A binder for this site on the DUF4878 domain-containing protein from Moraxellaceae had to cover a chemically mixed surface. Methionine, tyrosine and branched aliphatic side chains lay among serines and charged groups, spread over helices and neighbouring strands. Burying nonpolar surface is generally favorable, but polar groups covered along with it lose their water and need other partners.

The target sequence was: MKLAIYLAACGLIVACSSNDTTPSSKPSTVYEQYNDKIIQGISYEEEKSYFTDAKQAEIEQKIPQYMQQMKKNREQVIQMYQSISQSVARCKKIRLLEERIDGNTAYLSYEQTDICNPGSSHLQKQSVVMHNEQGWKIHQVEIAL

The starting design, a minibinder of 63 residues, was: MKKLSDKEIRELAKQLIDIIKNENKGSMSKEELKDKYLMLPFFFPDDRAQSIAKEVVKEVLEQ

Modelled complex:
Amino acid sequence: MKLAIYLAACGLIVACSSNDTTPSSKPSTVYEQYNDKIIQGISYEEEKSYFTDAKQAEIEQKIPQYMQQMKKNREQVIQMYQSISQSVARCKKIRLLEERIDGNTAYLSYEQTDICNPGSSHLQKQSVVMHNEQGWKIHQVEIAL
Amino acid sequence: MKKLSDKEIRELAKQLIDIIKNENKGSMSKEELKDKYLMLPFFFPDDRAQSIAKEVVKEVLEQ
Repeated sequence: MKLAIYLAACGLIVACSSNDTTPSSKPSTVYEQYNDKIIQGISYEEEKSYFTDAKQAEIEQKIPQYMQQMKKNREQVIQMYQSISQSVARCKKIRLLEERIDGNTAYLSYEQTDICNPGSSHLQKQSVVMHNEQGWKIHQVEIAL
Repeated sequence: MKKLSDKEIRELAKQLIDIIKNENKGSMSKEELKDKYLMLPFFFPDDRAQSIAKEVVKEVLEQ
């Protein structure tokens, strides 16, 4: 197993094991797993499974608008969306600062560092809101400067 | 603080453009890169932020 490589935030080879009977993971564990999967490349269906229903709907609402604006079909828009998400995730290193769970809502704060362009590290923090919808799901990600 | 100033939104858009450019250098046509830049406002939360991101993209594409 090449775990040391996986901790460097420079590409991660994910073991193929999926043990579906795990206990509820902490919100931060789920969010960090999502970021690792985005870095590696993830199907759109698997990515959506990390999101609340509301966040899935928000993304789906924008797709037809961008199909029209860019003269692309649905698959092309989704591919470009995921390509940008992957590029961004590969260039950011995140470190958990705070995790507060209040019932079915969790509030996470991460420090983020731009590892691709260190001379312009104006983005300092991510604020993440997660909801428990049969497991912790990503509801909102905001970057604070 | 969740409310970013116009200047902060501009800096965020520029940072994202640089990331897209650097992550895809040498492997992507100018047209594909342009398409990714044009999609960038998708990632901004409201009309004001999207409008500012569009301005930054337009400036980059007009160079």

All structures and all changes in binding came from computation, and none was measured. In the starting model, the binder's first helix ran from target Leu145 and Ile143 to target Val88, Cys91 and Ile84. Its second helix placed Met39, Phe42 and Phe43 against the helical surface around target Tyr66, Tyr81 and Ile84. Each candidate was made from the current lead, initially the starting design, and compared with it.

The first candidate carried M39A, at a second-helix methionine that lay against target Tyr66, Met70, Val77, Met80, Tyr81 and Ile84. Predicted binding was reduced, and the mutation was discarded. No reliable bound arrangement emerged, but a methyl group was probably too small to fill the space that methionine had occupied.

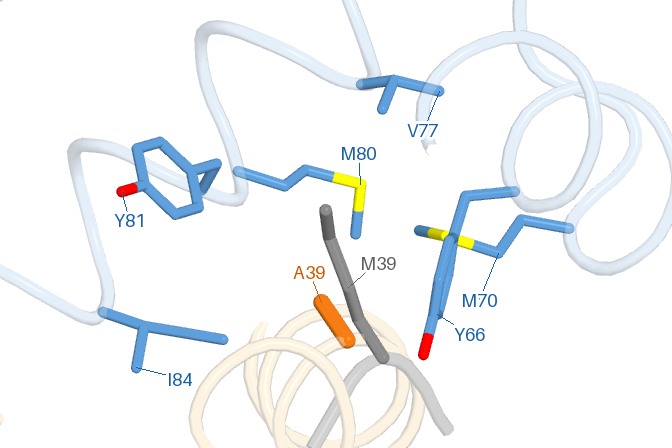
M39A is shown with the old side chain in gray, the new one in orange and target residues, including Tyr66, Met80 and Tyr81, in blue. In every panel, a dashed line is a polar contact in that particular model; the description keeps to bonds found in a majority of the models.

F42Y added a hydroxyl to a second-helix ring that touched target Ile59, Lys62, Tyr66 and Tyr81; the residue also made backbone hydrogen bonds with Lys62 and Tyr66. This greatly reduced predicted binding. The binder could not be placed with confidence, although one plausible explanation was that the largely nonpolar surroundings offered the hydroxyl neither room nor a partner.

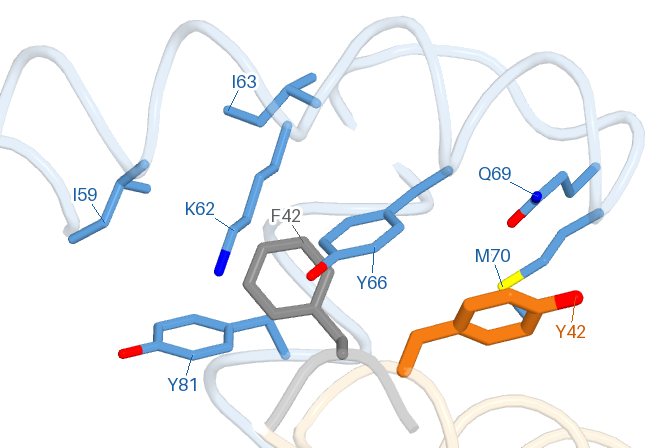
F42Y is shown among target Ile59, Lys62, Tyr66 and Tyr81.

Another candidate combined L4M, L12Y, I17L and D35I. Binder Leu4, in the N-terminal loop, grazed target Ile143 and Leu145, while in the first helix Leu12 rested on Ile143 and Ile17 had no persistent contact. Asp35, in the second helix, formed a salt bridge with target Lys72 and touched Met80. Predicted binding was essentially unchanged, so the set was not kept. Met4 and Tyr12 both met target Ile143, Tyr12 hydrogen-bonded to target Lys92, and Ile35 lay against target Met70 and Met80 without the salt bridge. Gains and losses may have cancelled.

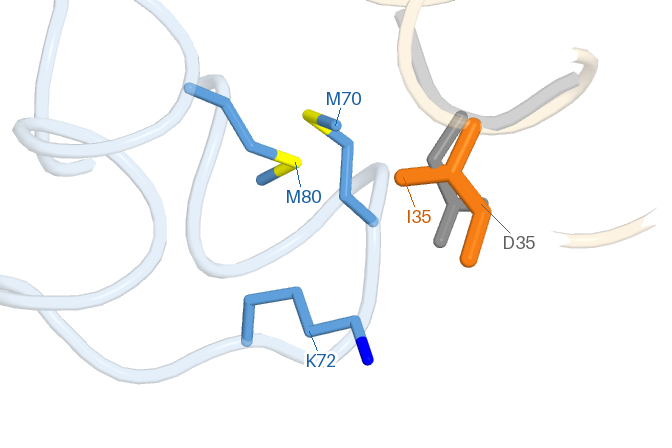
D35I is shown beside target Met70, Lys72 and Met80.

D35V alone replaced the same aspartate, the partner of target Lys72, with a small branched residue. A large reduction in predicted binding followed, and the model gave no dependable complex. Loss of the charge pair may have contributed, but the preceding candidate had also lost it, so either isoleucine's extra reach or the accompanying mutations presumably compensated there.

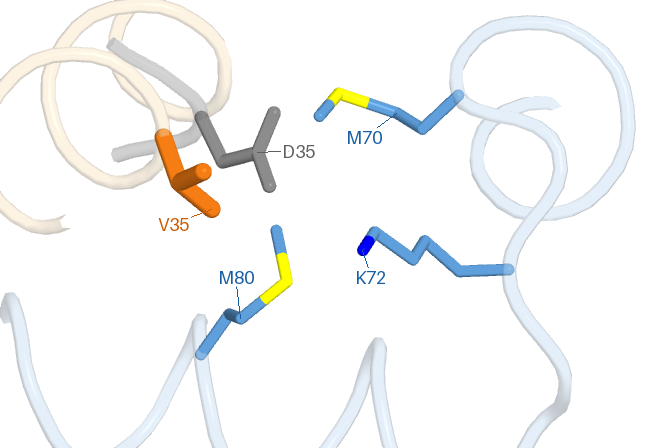
D35V is shown with target Met70, Lys72 and Met80.

With F42N, a small amide replaced the ring lying among target Ile59, Lys62, Tyr66 and Tyr81. Predicted binding was sharply reduced, and the binder's position was uncertain. Asparagine probably supplied too little nonpolar surface and was costly to remove from water.

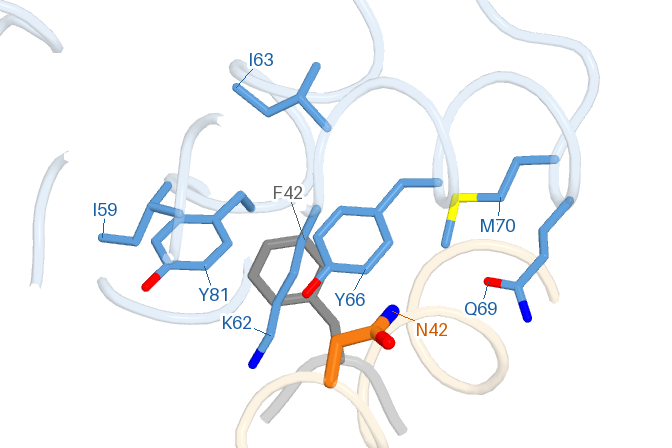
F42N is shown amid target Ile59, Lys62, Tyr66 and Tyr81.

The adjacent binder residue, Phe43, contacted target Tyr81 and Ile84 and was altered by F43Y. The candidate showed reduced predicted binding. Tyrosine retained both contacts and added hydrogen bonds to target Ser85 and to the backbone of Tyr81 and Ser85. These bonds may not have repaid the cost of stripping water from the hydroxyl, a common hazard when polar groups are buried.

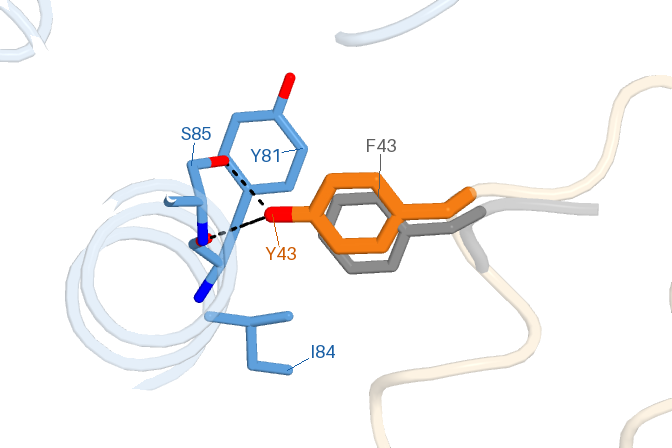
F43Y is shown next to target Tyr81, Ile84 and Ser85.

K36A shortened a second-helix lysine that hydrogen-bonded to target Ser83 and touched Ile84. Predicted binding was greatly improved, and this candidate became the current lead. Ala36 sat against target Met80 and Ile84; elsewhere, binder Pro45 reached target Glu142 and binder Glu23 left target Ser87. Alanine favors helices and probably fitted this nonpolar patch without the penalty of confining a long, charged side chain.

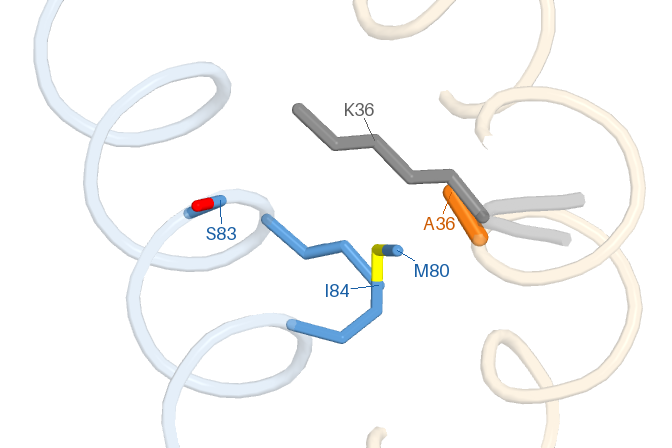
K36A is shown against target Met80, Ser83 and Ile84.

On that background, M1T, E8L, E11K and L12F were introduced together. Binder Met1 touched target Glu142, and along the first helix Glu8 met target Leu145, Glu11 brushed His122 and Leu12 met Ile143. The combination reduced predicted binding and was dropped. Leu8 and Phe12 kept their predecessors' partners and Lys11 grazed target Leu145, but Thr1 had no stable contact and binder Leu4 lost Leu145. A looser N-terminal segment was a possible cause, though no single mutation could be blamed.

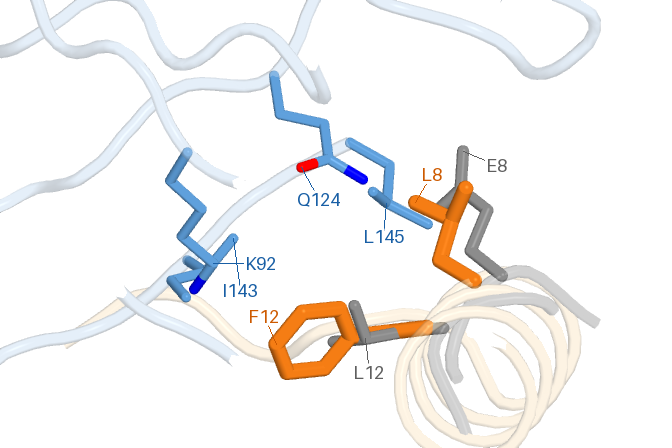
L12F and E8L are shown with target Lys92, Gln124, Ile143 and Leu145.

The next candidate carried K2S, I19M, E23A and N24R. Binder Lys2 only skimmed target Ala144; in the first helix, Ile19 contacted target Val88 and Cys91, Glu23 contacted Cys91, and Asn24 hydrogen-bonded to Ser87. Predicted binding was reduced by a wide margin. The binder shifted, bringing Met19 to target Lys92 and Asp114, Ala23 to Ser87, and Arg24 into hydrogen bonds with Ser83 and Ser87, while Ser2 had no lasting partner. Binder Leu4 and Glu8 lost target Leu145, and binder Asp35 lost target Met70, suggesting that the mutations together disturbed the fit well beyond their own positions.

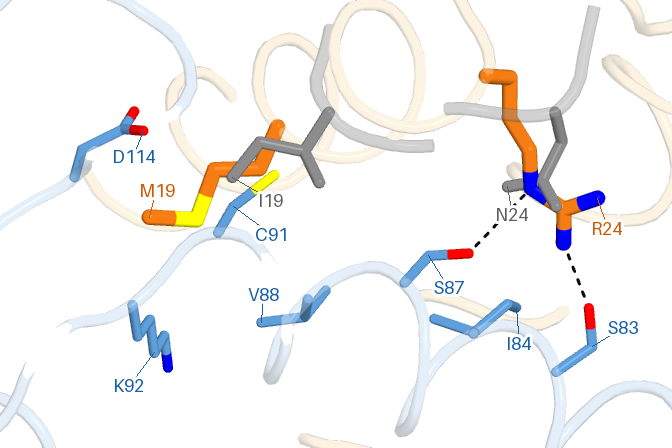
I19M and N24R are shown near target Ser83, Ser87, Val88, Cys91, Lys92 and Asp114.

L12Y was then examined by itself, at the leucine that rested on target Ile143. It improved predicted binding and joined K36A in the current lead. Tyr12 touched target Gln124 as well as Ile143, while binder Met1 gained target Gln126 and binder Leu4 gained Ile143. A side chain offering both nonpolar surface and a hydroxyl may have suited these partly polar strands.

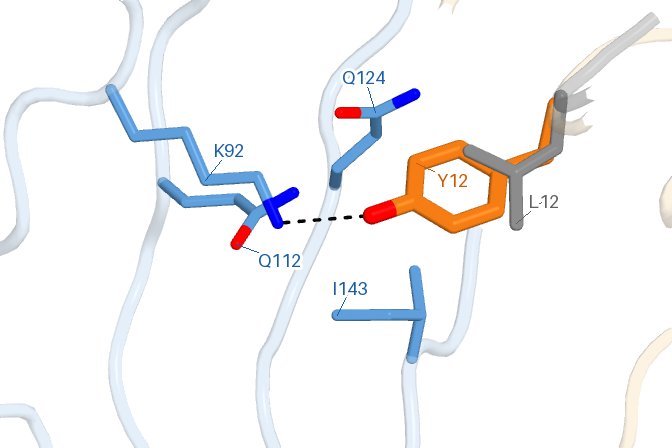
L12Y is shown beside target Lys92, Gln112, Gln124 and Ile143.

Q15R, N24L, A49E and E62S came as a group. In the first helix, Gln15 hydrogen-bonded to target Asp114 and Gln124, and Asn24 to target Ser87; Ala49 and Glu62, in the third helix, had no steady partners on the target. Predicted binding was improved, and all four were carried forward. Arg15 formed a salt bridge with Asp114, Leu24 lay on target Ser83, and the third-helix positions stayed out of contact. Binder Lys2 also gained a main-chain hydrogen bond with target Leu145, and binder Asp35 added packing against target Lys72. The new charge pair was a plausible contributor, but its effect was not isolated.

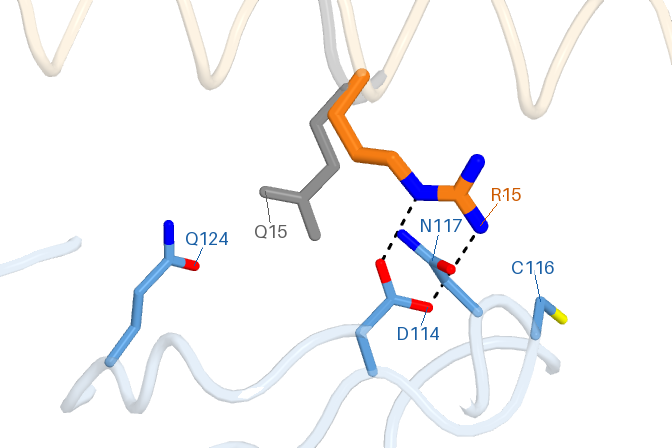
Q15R is shown with target Asp114, Cys116, Asn117 and Gln124.

F42Y recurred in this new lead, where Phe42 still met target Ile59, Lys62, Tyr66 and Tyr81. The result was a reduction in predicted binding. Tyr42 kept Lys62 and Tyr66 but lost Ile59, Tyr81 and the backbone hydrogen bond with Tyr66. This supported the idea that the hydroxyl prevented the ring from seating fully.

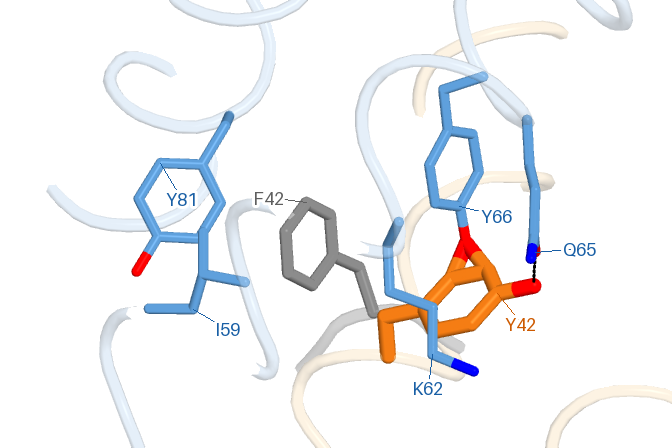
F42Y is shown with target Ile59, Lys62, Gln65, Tyr66 and Tyr81.

E23I substituted isoleucine for the first-helix glutamate lying against target Ser87 and Cys91. Predicted binding was strongly reduced. Ile23 touched the same residues, so the contacts did not explain the result. A branched, nonpolar side chain may have been ill suited to a position that otherwise presented a polar tip to water.

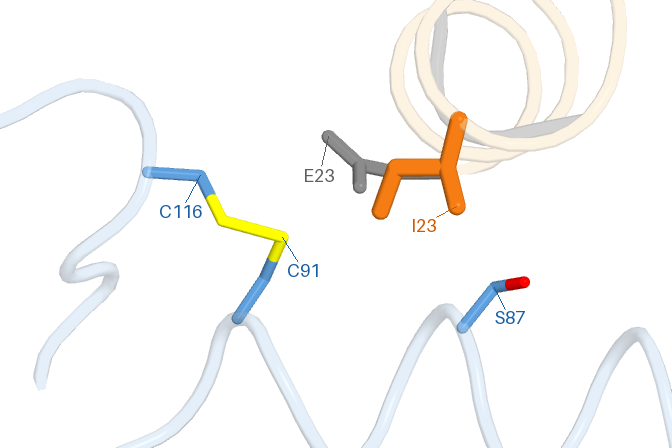
E23I is shown near target Ser87, Cys91 and Cys116.

In Y12T, threonine took the place of the binder tyrosine that contacted target Ile143. This left predicted binding about the same, and the current lead kept tyrosine. Thr12 met target Ile143 and Ala144 and hydrogen-bonded to the backbone of Leu145. Binder Leu4, Arg15 and Leu16 gained contacts along that strand, whereas Met1 lost target Ser109, Lys125 and Gln126. An aromatic ring thus appeared dispensable when other contacts could replace it.

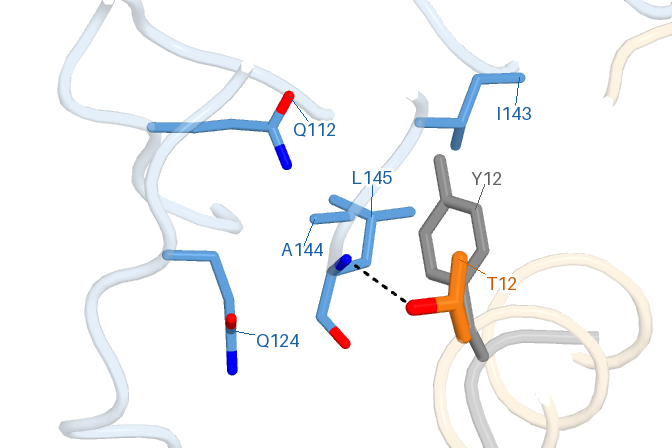
Y12T is shown alongside target Ile143, Ala144 and Leu145.

D35I, L38K, M39A and F43P all fell in the second helix. Binder Asp35 had paired with target Lys72 and touched Met70 and Met80, and Leu38 had made a backbone hydrogen bond with target Gln69. Met39 had occupied the nonpolar patch around target Val77, and Phe43 had met target Tyr81, Ile84 and Ser85. Together the mutations greatly reduced predicted binding, and no trustworthy complex was obtained. Lost packing, the missing charge pair and helix distortion by proline could each have contributed.

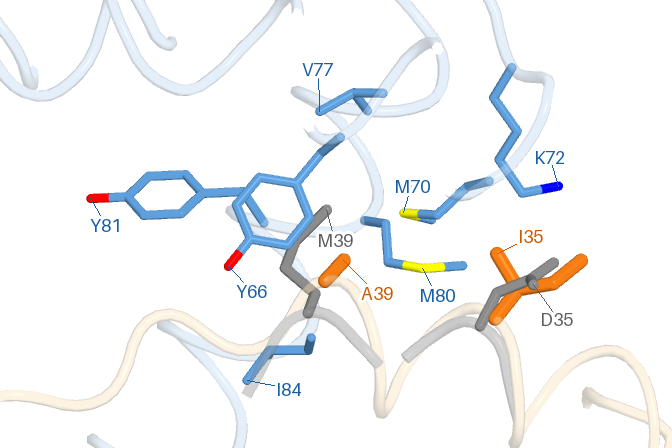
M39A and D35I are shown with the candidate laid onto the earlier design's pose, near target Tyr66, Met70, Lys72 and Met80.

Y12R placed a positive charge where the binder's tyrosine touched target Ile143. Predicted binding was reduced. Arg12 hydrogen-bonded to target Gln124 and the Ile143 backbone and touched Ala144, but no longer packed against Ile143. Binder Met1 also moved from target Ser109, Lys125 and Gln126 to Val129 and Gln140. Since tyrosine and threonine both preserved the Ile143 packing, its loss or the added charge was a likely cause.

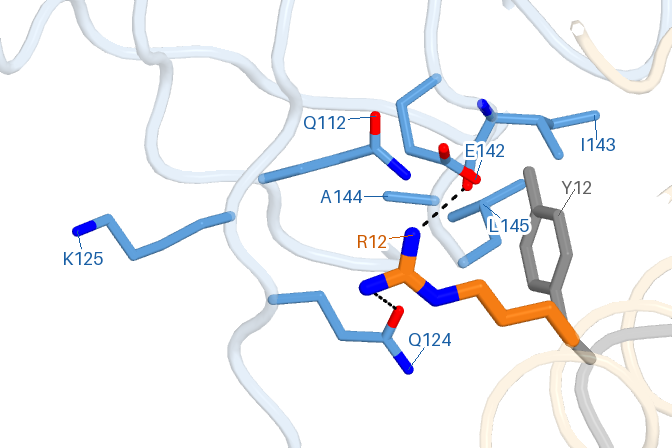
Y12R is shown among target Gln124, Ile143 and Ala144.

A36K returned lysine to the position where binder alanine lay on target Met80 and Ile84. The reduction in predicted binding was large. Lys36 kept those contacts and regained the hydrogen bond to target Ser83, but binder Met1, Glu23 and Leu24 lost target Gln126, Cys91 and Ser83, respectively. Lysine's bulk or charge apparently cost more across the interface than its hydrogen bond supplied.

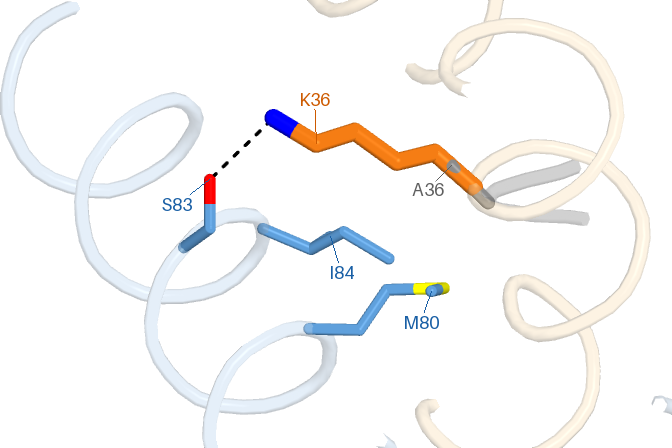
A36K is shown beside target Met80, Ser83 and Ile84.

E23Q converted the binder glutamate next to target Ser87 and Cys91 into its neutral amide. Predicted binding was effectively unchanged, and glutamate was retained. Gln23 kept both contacts. Set beside E23I, this suggested that shape or polarity mattered here more than negative charge.

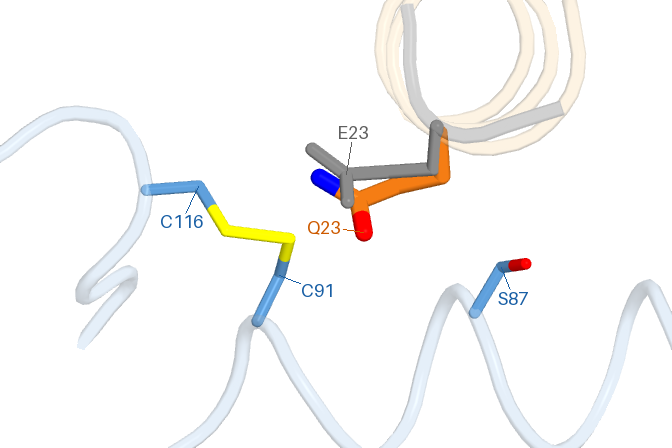
E23Q is shown with target Ser87, Cys91 and Cys116.

M39I put a branched residue of similar size in place of the methionine contacting target Tyr66, Met70, Val77, Met80, Tyr81 and Ile84. Predicted binding was greatly reduced. Ile39 no longer reached Met80 or Ile84, and binder Met1, Leu24 and Asp35 lost packing against target Gln126, Ser83 and Lys72, respectively. Hydrophobicity alone seemed insufficient, and methionine's length and flexibility probably allowed it to span the patch.

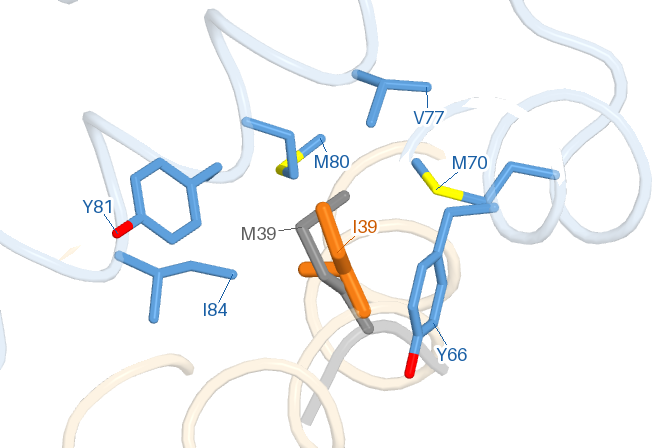
M39I is shown among target Tyr66, Met70, Val77, Met80, Tyr81 and Ile84.

The best design overall carried L12Y, Q15R, N24L, K36A, A49E and E62S. Its interface was modelled with confidence, and its predicted binding was greatly improved over that of the starting design.

Its sequence was: MKKLSDKEIREYAKRLIDIIKNELKGSMSKEELKDAYLMLPFFFPDDREQSIAKEVVKEVLSQ

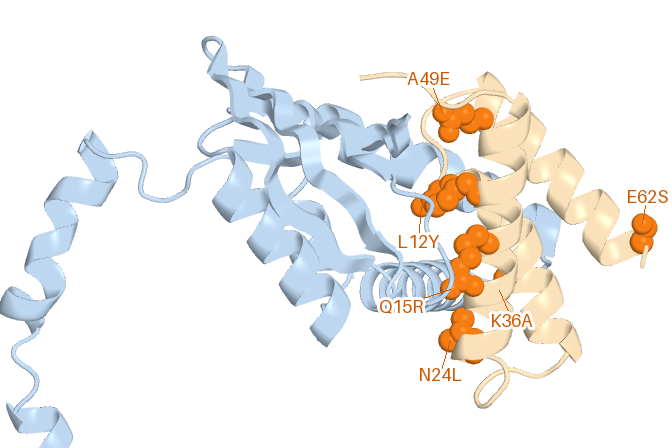
The whole final complex is shown with the target in pale blue, the binder in pale orange and the side chains that differ from the start as orange spheres.

The predictions favored a binder whose second helix fitted closely against the target's nonpolar helical surface, with flexible methionine at position 39, phenylalanine at 42 and 43, and a small alanine at 36. Aspartate at 35, opposite target Lys72, was preferred to valine, while isoleucine was tolerated there in one combination. In the first helix, they favored an uncharged, hydroxyl-bearing residue at 12 that packed against target Ile143, and glutamate or glutamine at 23. Arginine at 15, facing target Asp114, and leucine at 24 were supported only as part of a group. Binder Leu16, Ile19, Ile20 and the N-terminal loop supplied further contacts but were not tested individually. The predictions argued against shortening or branching residue 39, adding polar groups at 42 or 43, and placing lysine at 36, arginine at 12 or isoleucine at 23. At this site, they repeatedly preferred a well-fitted nonpolar contact to an extra hydrogen bond.